# A helical minibinder on the sheet of a lipocalin-like protein

The target is a lipocalin-like domain-containing protein from Nonlabens, possibly a single domain of it. The site is mostly a face of β-strands, with hydrophobic side chains and glycines among charged residues, bordered by loops and a bit of helix.

Target sequence: MEVLSGIWKGYYEYGLGYDLPYFGERVKIEYHLDFKNFNLTGTTYEEPSEFSVDSKGSIDGFIEDTLVSFTKKYPIYPTVNENGSIELKPGELIVNHTGYYDRERQSIYGLWTINNPDTVNEEYEMQQSEGIWLVSKE

The starting binder, 91 residues long: MDEVFESFFKELDSIEKKVRSGDIDRKEILKEFYKAVKDLMFEFPDGELALEIAELVVDGMRDFLKSGDPSYLLRAIEEVKEIIEEYEERR

The two are predicted to dock like this:
Amino acid sequence: MEVLSGIWKGYYEYGLGYDLPYFGERVKIEYHLDFKNFNLTGTTYEEPSEFSVDSKGSIDGFIEDTLVSFTKKYPIYPTVNENGSIELKPGELIVNHTGYYDRERQSIYGLWTINNPDTVNEEYEMQQSEGIWLVSKE
Amino acid sequence: MDEVFESFFKELDSIEKKVRSGDIDRKEILKEFYKAVKDLMFEFPDGELALEIAELVVDGMRDFLKSGDPSYLLRAIEEVKEIIEEYEERR
């Protein structure tokens, strides 16, 4: 039986819906996960960078066999200014994660998407904010 | 060849034709490339392969965005096809 609870390290990467300088940039992350009865919970930490979210997040979801599904929530709400810059306000940013668990490599990986109903901007509506993510257990 | 890889190659061929013809809308071609990778990742549950492909595609797209040189997309397509072909030979 594999132990899924613990510290998982990796990155997420900005993808569709982003232009330079964000597109293709990776943010190093550390997820402290607790896995019980298929339920996955945890807290998130990001290595500070010009592309990281300056806030801790929380994880809630599941892993069943090879399927992974969870939401990551930050207590912030991004808005896009007219000049394209991002301003963070109090709120809730919800990032959906779907993917797979690779037992041999002790990693989970997949795609993330922004599902924030309060996000207002014409730039995001046409491009969907999404990217890839991967974390491996140490 | 696995049916999921045949579908993926078909998507890559479509992208390659657009790049070679010079018919390139920067945002549109990136959407098509990302969609192809997403389709593969959801249809083919091999984490090692999916990760390797995703990294190569994103690196090529990033180089394309930074330089404006579409040959980075062609190189990424070629490398991804080679990786899949080697994977199929070992199965």

Nothing here is measured in the lab: the structures and the effect of each mutation are computed predictions. The binder meets the site with helices 2 and 3. In each round a script mutates the best binder so far, which I call the working design.

## The two ends of helix 3

Round 1 makes K27H/K38H/R62N. In the binder, Lys27 has no lasting contact, Lys38 lies against target Leu111 and forms a salt bridge with target Glu130, and Arg62 rests on target Gly24. Against the working design, this variant likely loses on binding. It has no reliable placement on the target. Three positive charges are largely removed together, so no single mutation can be blamed.

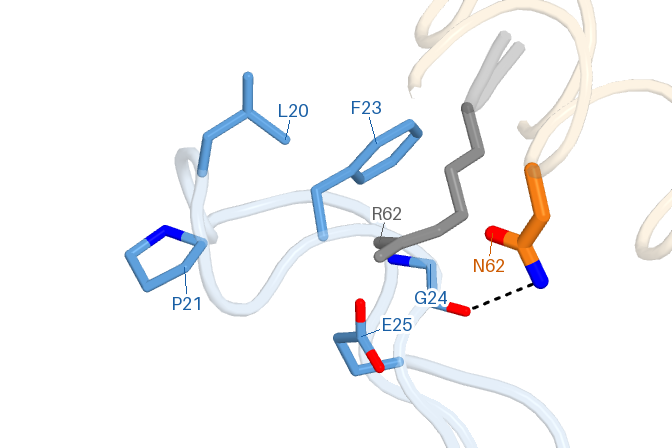
R62N, with the old side chain in gray, the new in orange, and target residues including Phe23, Gly24 and Glu25 in blue. Dashes in these pictures mark polar contacts in a single prediction; a bond that most other predictions lack is treated as absent in the text.

Round 2 makes R62M alone, replacing the arginine over target Gly24. This binder should hold the target less avidly than the working design. Its position is uncertain, but methionine keeps much of arginine's length without the charge, which suggests that charge matters here.

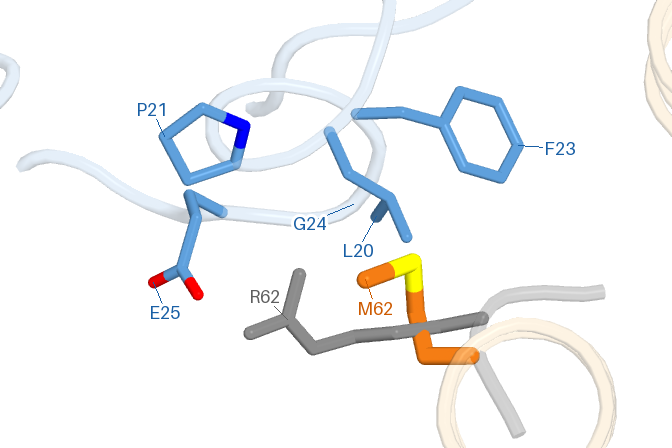
R62M beside target Phe23, Gly24 and Glu25.

Round 3 tries A50M, where the alanine makes no steady contact. Next to the working design, the variant is predicted to bind about equally well. Met50 grazes target Tyr109, while binder Met41, Glu55 and Asp59 lose interactions with target Leu111, Tyr11 and Arg26, respectively. The contacts do not explain why those losses cost so little. Ties are not carried forward.

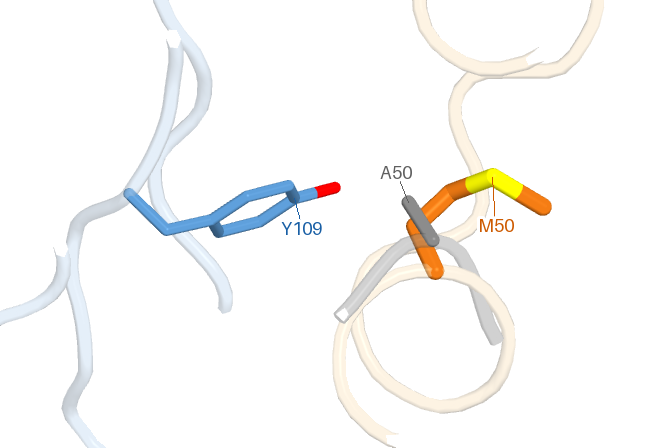
A50M beside target Tyr109.

Round 4 combines A50R/L51M/R62F. Binder Ala50 has no regular partner, Leu51 sits against target Tyr109 and Leu134, and Arg62 meets target Gly24. The change seems to hurt predicted binding. No dependable complex emerges; losing the charge at position 62 could be enough, though the other mutations may contribute.

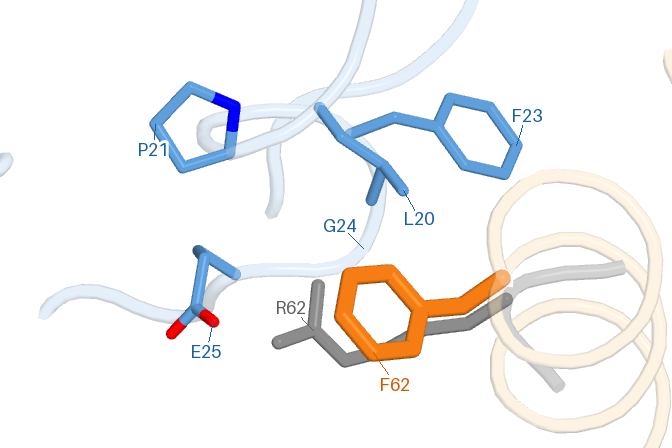
R62F, laid onto the earlier design's pose, near target Phe23, Gly24 and Glu25.

Round 5 makes L51F, enlarging the leucine on target Tyr109 and Leu134. It likely ties with the working design on binding. The ring keeps both partners and reaches target Tyr11, Ile132 and Trp133, while binder Asp46 gains a salt bridge to target Arg105. There appears to be room for an aromatic here, but no clear reward for filling it.

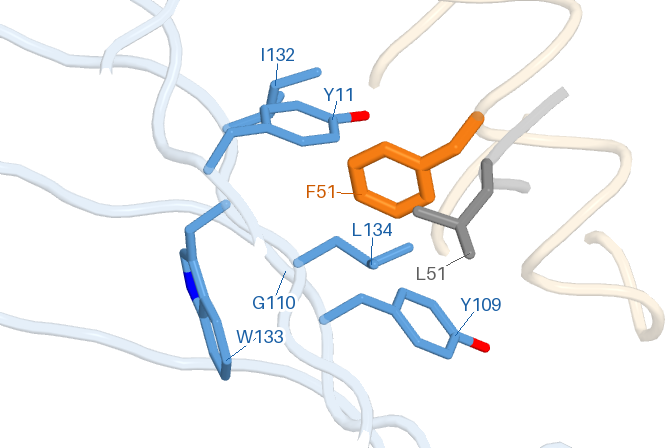
L51F among target Tyr11, Tyr109, Ile132, Trp133 and Leu134.

## Helix 2 and its neighbours on helix 3

Round 6 makes Y34M/K38R/V58H. Binder Tyr34 covers target Gly15 and Leu16, Lys38 meets target Leu111 and Glu130, and Val58 leans on target Glu13. The resulting binder should bind less avidly than the working design. With its placement unresolved and three contact residues altered, the cause stays open.

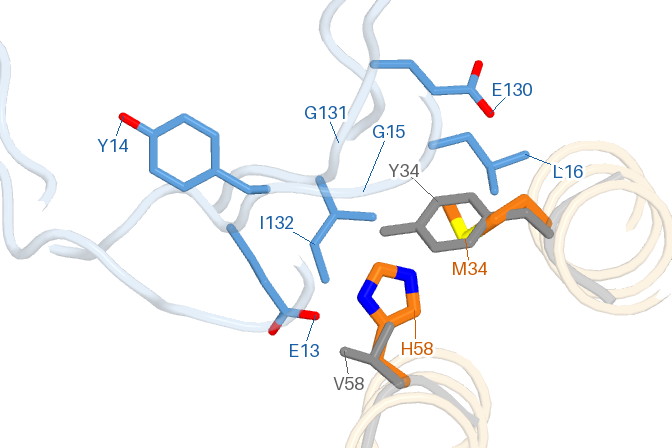
Y34M and V58H near target Glu13, Gly15, Leu16 and Glu130.

Round 7 tries M41T, at a methionine lying over target Gly110 and Leu111. Next to the working design, the variant is modelled as binding worse. There is no trustworthy arrangement to inspect, but I suspect that threonine's hydroxyl is poorly suited to this nonpolar patch.

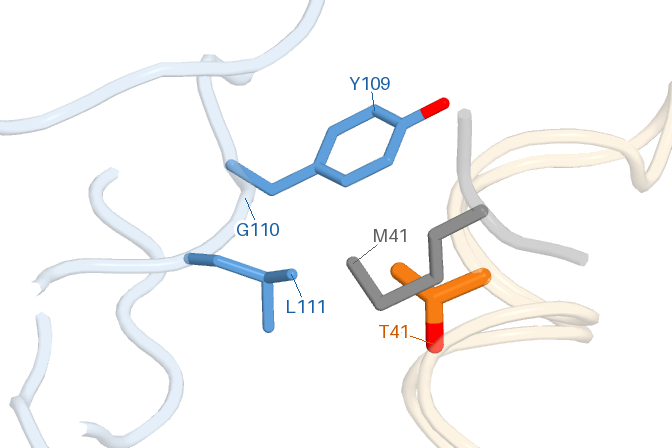
M41T beside target Tyr109, Gly110 and Leu111.

Round 8 makes A54L, where the alanine only brushes target Ile132. The change seems to do nothing appreciable to predicted binding. Leucine makes fuller contact with that isoleucine, but binder Glu55 loses its hydrogen bond to target Tyr11, so gain and loss may cancel.

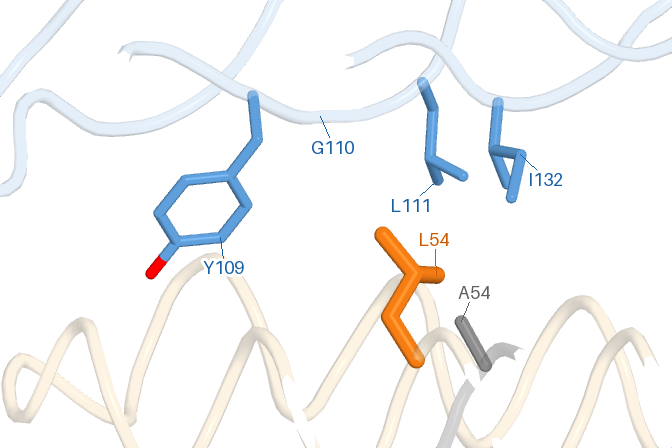
A54L near target Tyr109, Leu111 and Ile132.

Round 9 reverses the charge over target Gly24 with R62E. Against the working design, it likely loses on binding. The binder finds no convincing position. Target Glu25 is close by, so repulsion between carboxylates is a plausible reason, consistent with the loss from neutral methionine.

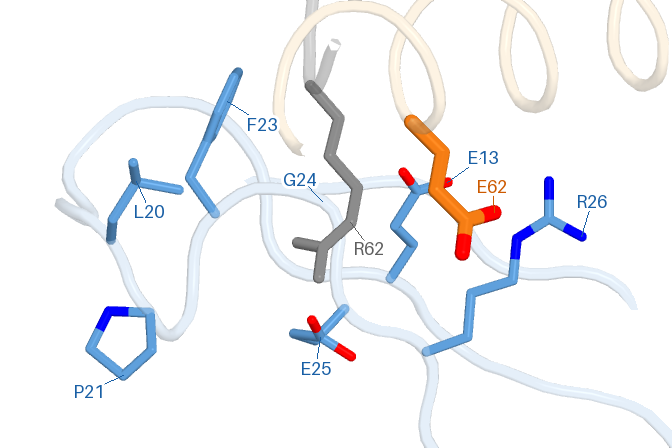
R62E near target Glu13, Gly24, Glu25 and Arg26.

Round 10 makes Y34L, replacing the ring on target Gly15 and Leu16. This binder should bind less avidly than the working design, and its docking is uncertain. A glycine leaves the target's backbone accessible to a flat ring or a hydrogen-bonding group, and leucine may suffer from offering neither.

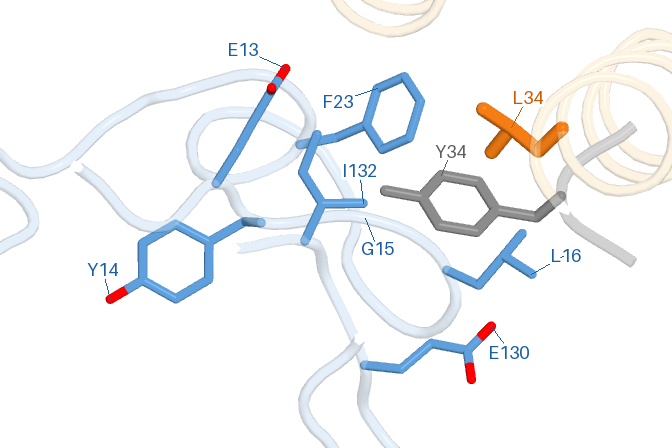
Y34L near target Gly15, Leu16, Phe23 and Glu130.

## The charged patch facing helix 3

Round 11 makes R62K, exchanging the arginine on target Gly24 for lysine. Next to the working design, the variant is predicted to bind far better. Lys62 keeps that contact, lies along target Phe23 and forms a salt bridge with target Glu25. Binder Met41 also reaches target Ile132, and Glu55 adds a backbone hydrogen bond with target Arg26. Arginine is positive too, so the advantage probably lies in geometry, with the slimmer lysine placing its charge where the glutamate can meet it. R62K is carried forward.

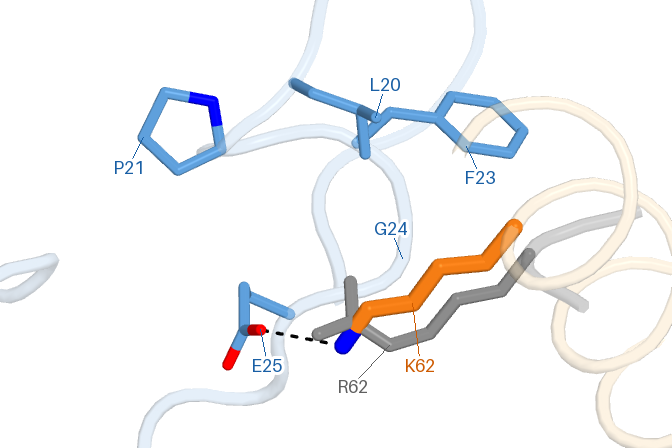
R62K beside target Phe23, Gly24 and Glu25.

Round 12 tries E55D, shortening the glutamate that hydrogen-bonds with target Tyr11 and Arg26. The change seems to hurt predicted binding. Asp55 forms a salt bridge with target Arg26 but sits near the like charge of target Glu13. Binder Asp59 loses its own bridge to that arginine, and Lys62 leaves target Gly24. Glutamate's extra carbon probably lets it reach the tyrosine while avoiding repulsion.

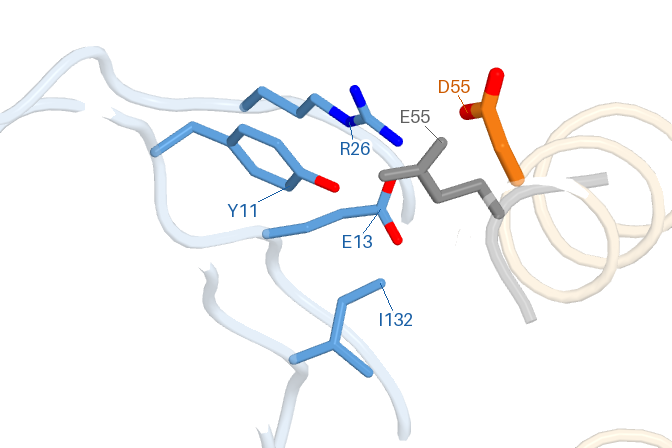
E55D among target Tyr11, Glu13 and Arg26.

Round 13 makes D59F, removing an aspartate that pairs with target Arg26 but also lies near target Glu13. Against the working design, it likely loses on binding. Phe59 finds no lasting partner, and binder Glu55 trades its hydrogen bonds for a salt bridge with target Arg26. New packing by binder Met41 and Val58 apparently cannot make up for the disturbed polar network.

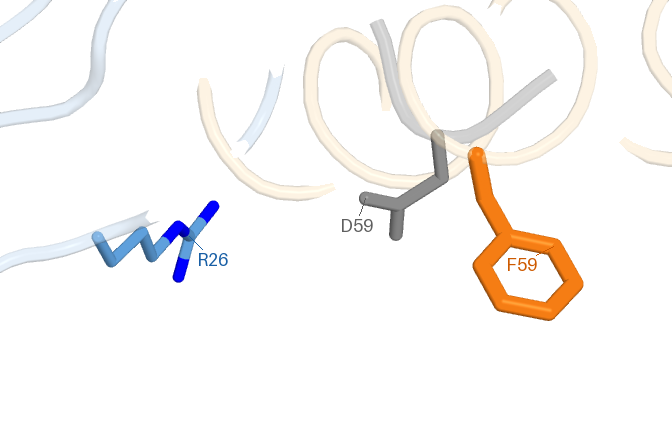
D59F beside target Arg26.

## The rim of the interface

Round 14 combines F42P/L51F/L65Y. Binder Phe42 touches target Tyr100 and Leu111, with a backbone hydrogen bond to the tyrosine. Leu51 meets target Tyr109 and Leu134, and Leu65 meets target Leu20 and Phe23. The variant should bind far less avidly than the working design, and it cannot be placed reliably. L51F was neutral in an earlier background, so suspicion falls on proline disrupting helix 2, on the bulkier Tyr65, or on both.

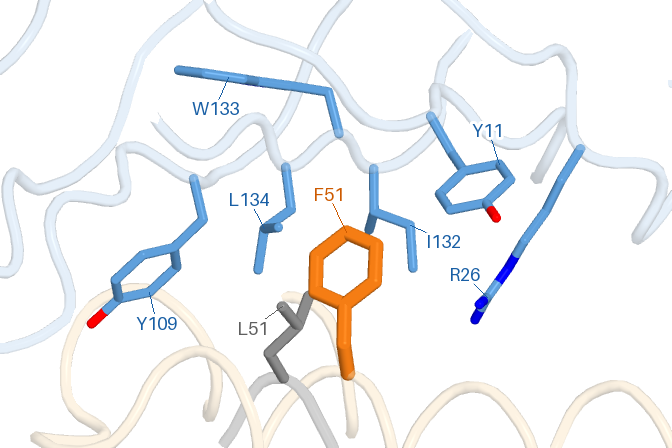
L51F near target Tyr11, Tyr109, Ile132 and Leu134.

Round 15 makes Y34N/F42N/V58T. Binder Tyr34 now contacts target Gly15, Leu16 and Glu130; Phe42 contacts target Tyr100 and Leu111; and Val58 contacts target Glu13 and Phe23. Next to the working design, the variant is expected to bind about equally well. Asn34 stays over target Gly15 and Leu16 and hydrogen-bonds to the leucine's backbone, Thr58 keeps valine's partners, and Asn42 only skims the surface. Binder Leu30 and Phe33 pick up target Phe23. These gains may offset the two lost rings, but the mutations are not kept.

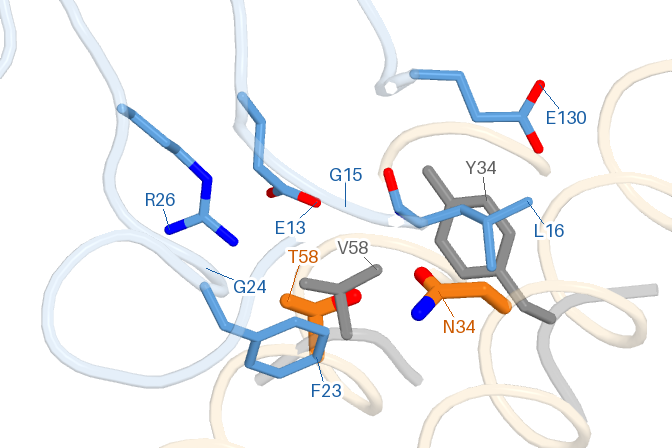
Y34N and V58T near target Glu13, Gly15, Leu16 and Phe23.

Round 16 makes E48L/L51E/L65Y. Binder Glu48 forms a salt bridge with target Arg105, Leu51 rests on target Tyr109 and Leu134, and Leu65 on target Leu20 and Phe23. The change seems to hurt predicted binding badly, leaving no well-defined complex. Removing an ion pair and putting a carboxylate on a hydrophobic patch could both be costly. L65Y is shared with round 14, though neither round isolates it.

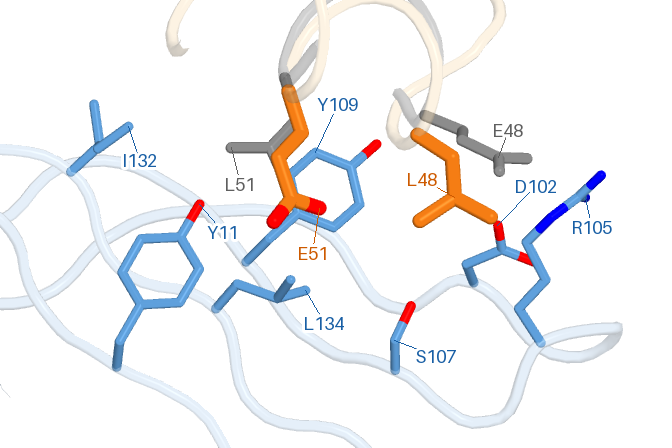
L51E and E48L, laid onto the earlier design's pose, near target Arg105, Tyr109 and Leu134.

## The middle of the interface

Round 17 tries A54M, at the alanine just within reach of target Ile132. Against the working design, it likely wins on binding. Met54 settles on that isoleucine and binder Val58 gains target Gly24, although Lys38 loses its packing against target Glu130, and binder Phe42 and Glu55 lose backbone hydrogen bonds. Leucine reached the same isoleucine without benefit, so contact alone is no explanation. Flexible, unbranched methionine may fit more easily, or the Lys62 background may matter. A54M joins the working design.

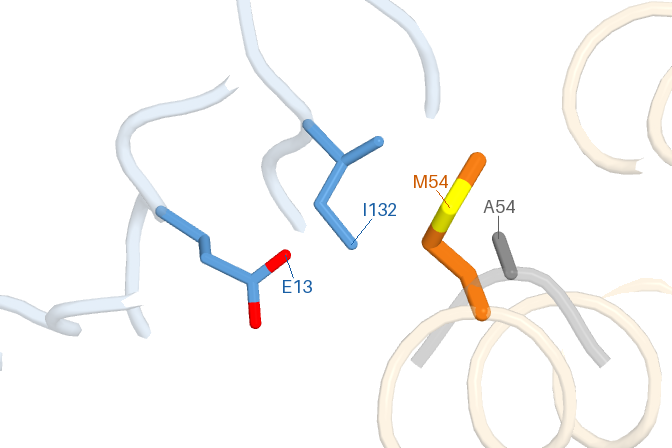
A54M near target Glu13 and Ile132.

Round 18 makes M41I/M61L/R91Q. Binder Met41 lies on target Gly110, Leu111 and Ile132, Met61 lies on target Phe23, and the terminal Arg91 has no steady contact. This binder should bind more avidly than the working design. Ile41 touches target Leu111 and Ile132 only lightly, Leu61 keeps target Phe23, and Gln91 stays free. Binder Leu30 gains target Phe23, and Lys38 again lies against target Glu130. Compact hydrophobic side chains may seat the helices better, but the credit cannot be divided. All three mutations are kept.

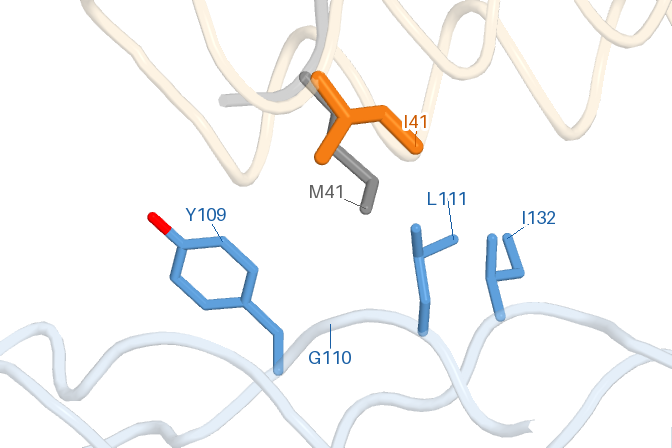
M41I near target Gly110, Leu111 and Ile132.

Round 19 makes Y34W/E55D/V58I. Binder Tyr34 spans target Gly15, Leu16, Phe23 and Glu130; Glu55 hydrogen-bonds with target Tyr11 and Arg26; and Val58 touches target Glu13, Phe23 and Gly24. Next to the working design, the variant is predicted to bind worse. Trp34 hydrogen-bonds to target Glu130 and reaches Gly131 but leaves Phe23, while Ile58 adds target Ile132. Asp55 pairs with target Arg26 but gives up Tyr11, and both it and binder Asp59 sit near target Glu13. E55D is the likeliest culprit, having lost on its own.

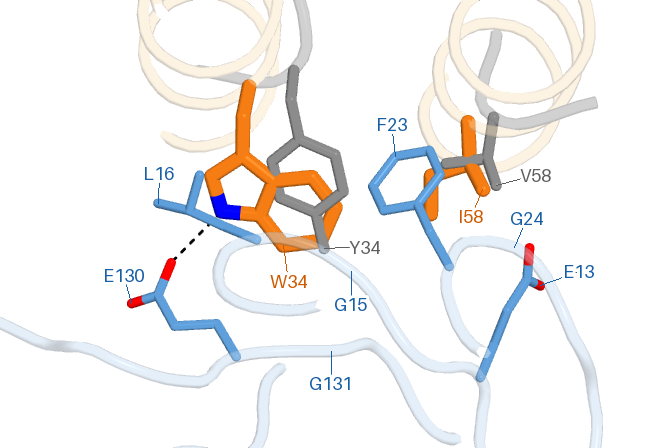
Y34W and V58I near target Glu13, Leu16, Phe23 and Glu130.

## The whole binding surface

The best design carries M41I/A54M/M61L/R62K/R91Q. It is predicted to bind far better than the starting binder, and its interface is modelled with confidence.

Final sequence: MDEVFESFFKELDSIEKKVRSGDIDRKEILKEFYKAVKDLIFEFPDGELALEIMELVVDGLKDFLKSGDPSYLLRAIEEVKEIIEEYEERQ

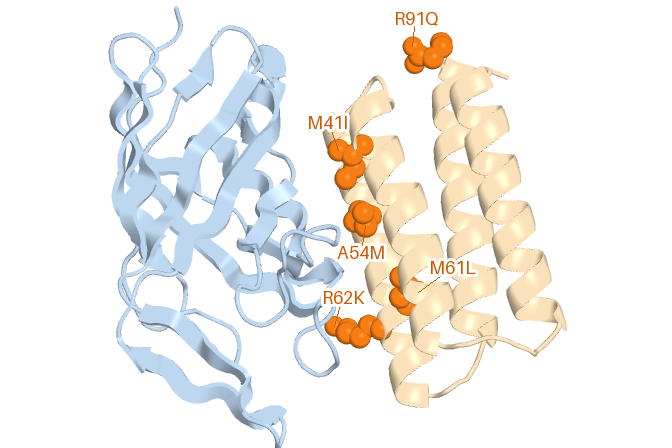
The final complex, with the target in pale blue, the binder in pale orange and the side chains that differ from the start as orange spheres.

The predictions favor a hydrophobic middle bordered by well-placed charges. The clearest preference is for lysine at binder position 62, pairing with target Glu25. Binder Glu55 and Asp59 serve target Tyr11 and Arg26, and are best left as they are. Binder Lys38 and Glu48 pair with target Glu130 and Arg105, though neither is tested alone.

In the middle, the models favor methionine at binder position 54 over target Ile132, with nonpolar side chains at 41, at 51 against target Tyr109, and at 61 and 65 around target Phe23. Tyrosine suits binder position 34 over target Gly15 and Leu16, and a hydrogen-bonding asparagine is tolerated there in combination.

The predictions discourage a neutral or acidic residue at binder position 62, a shorter acid at 55, phenylalanine at 59, leucine at 34 and threonine at 41. Proline at 42, glutamate at 51 and tyrosine at 65 are suspect, but only from combined mutations. Extra hydrophobic bulk at 50 or 51 touches more of the target with no predicted gain in binding.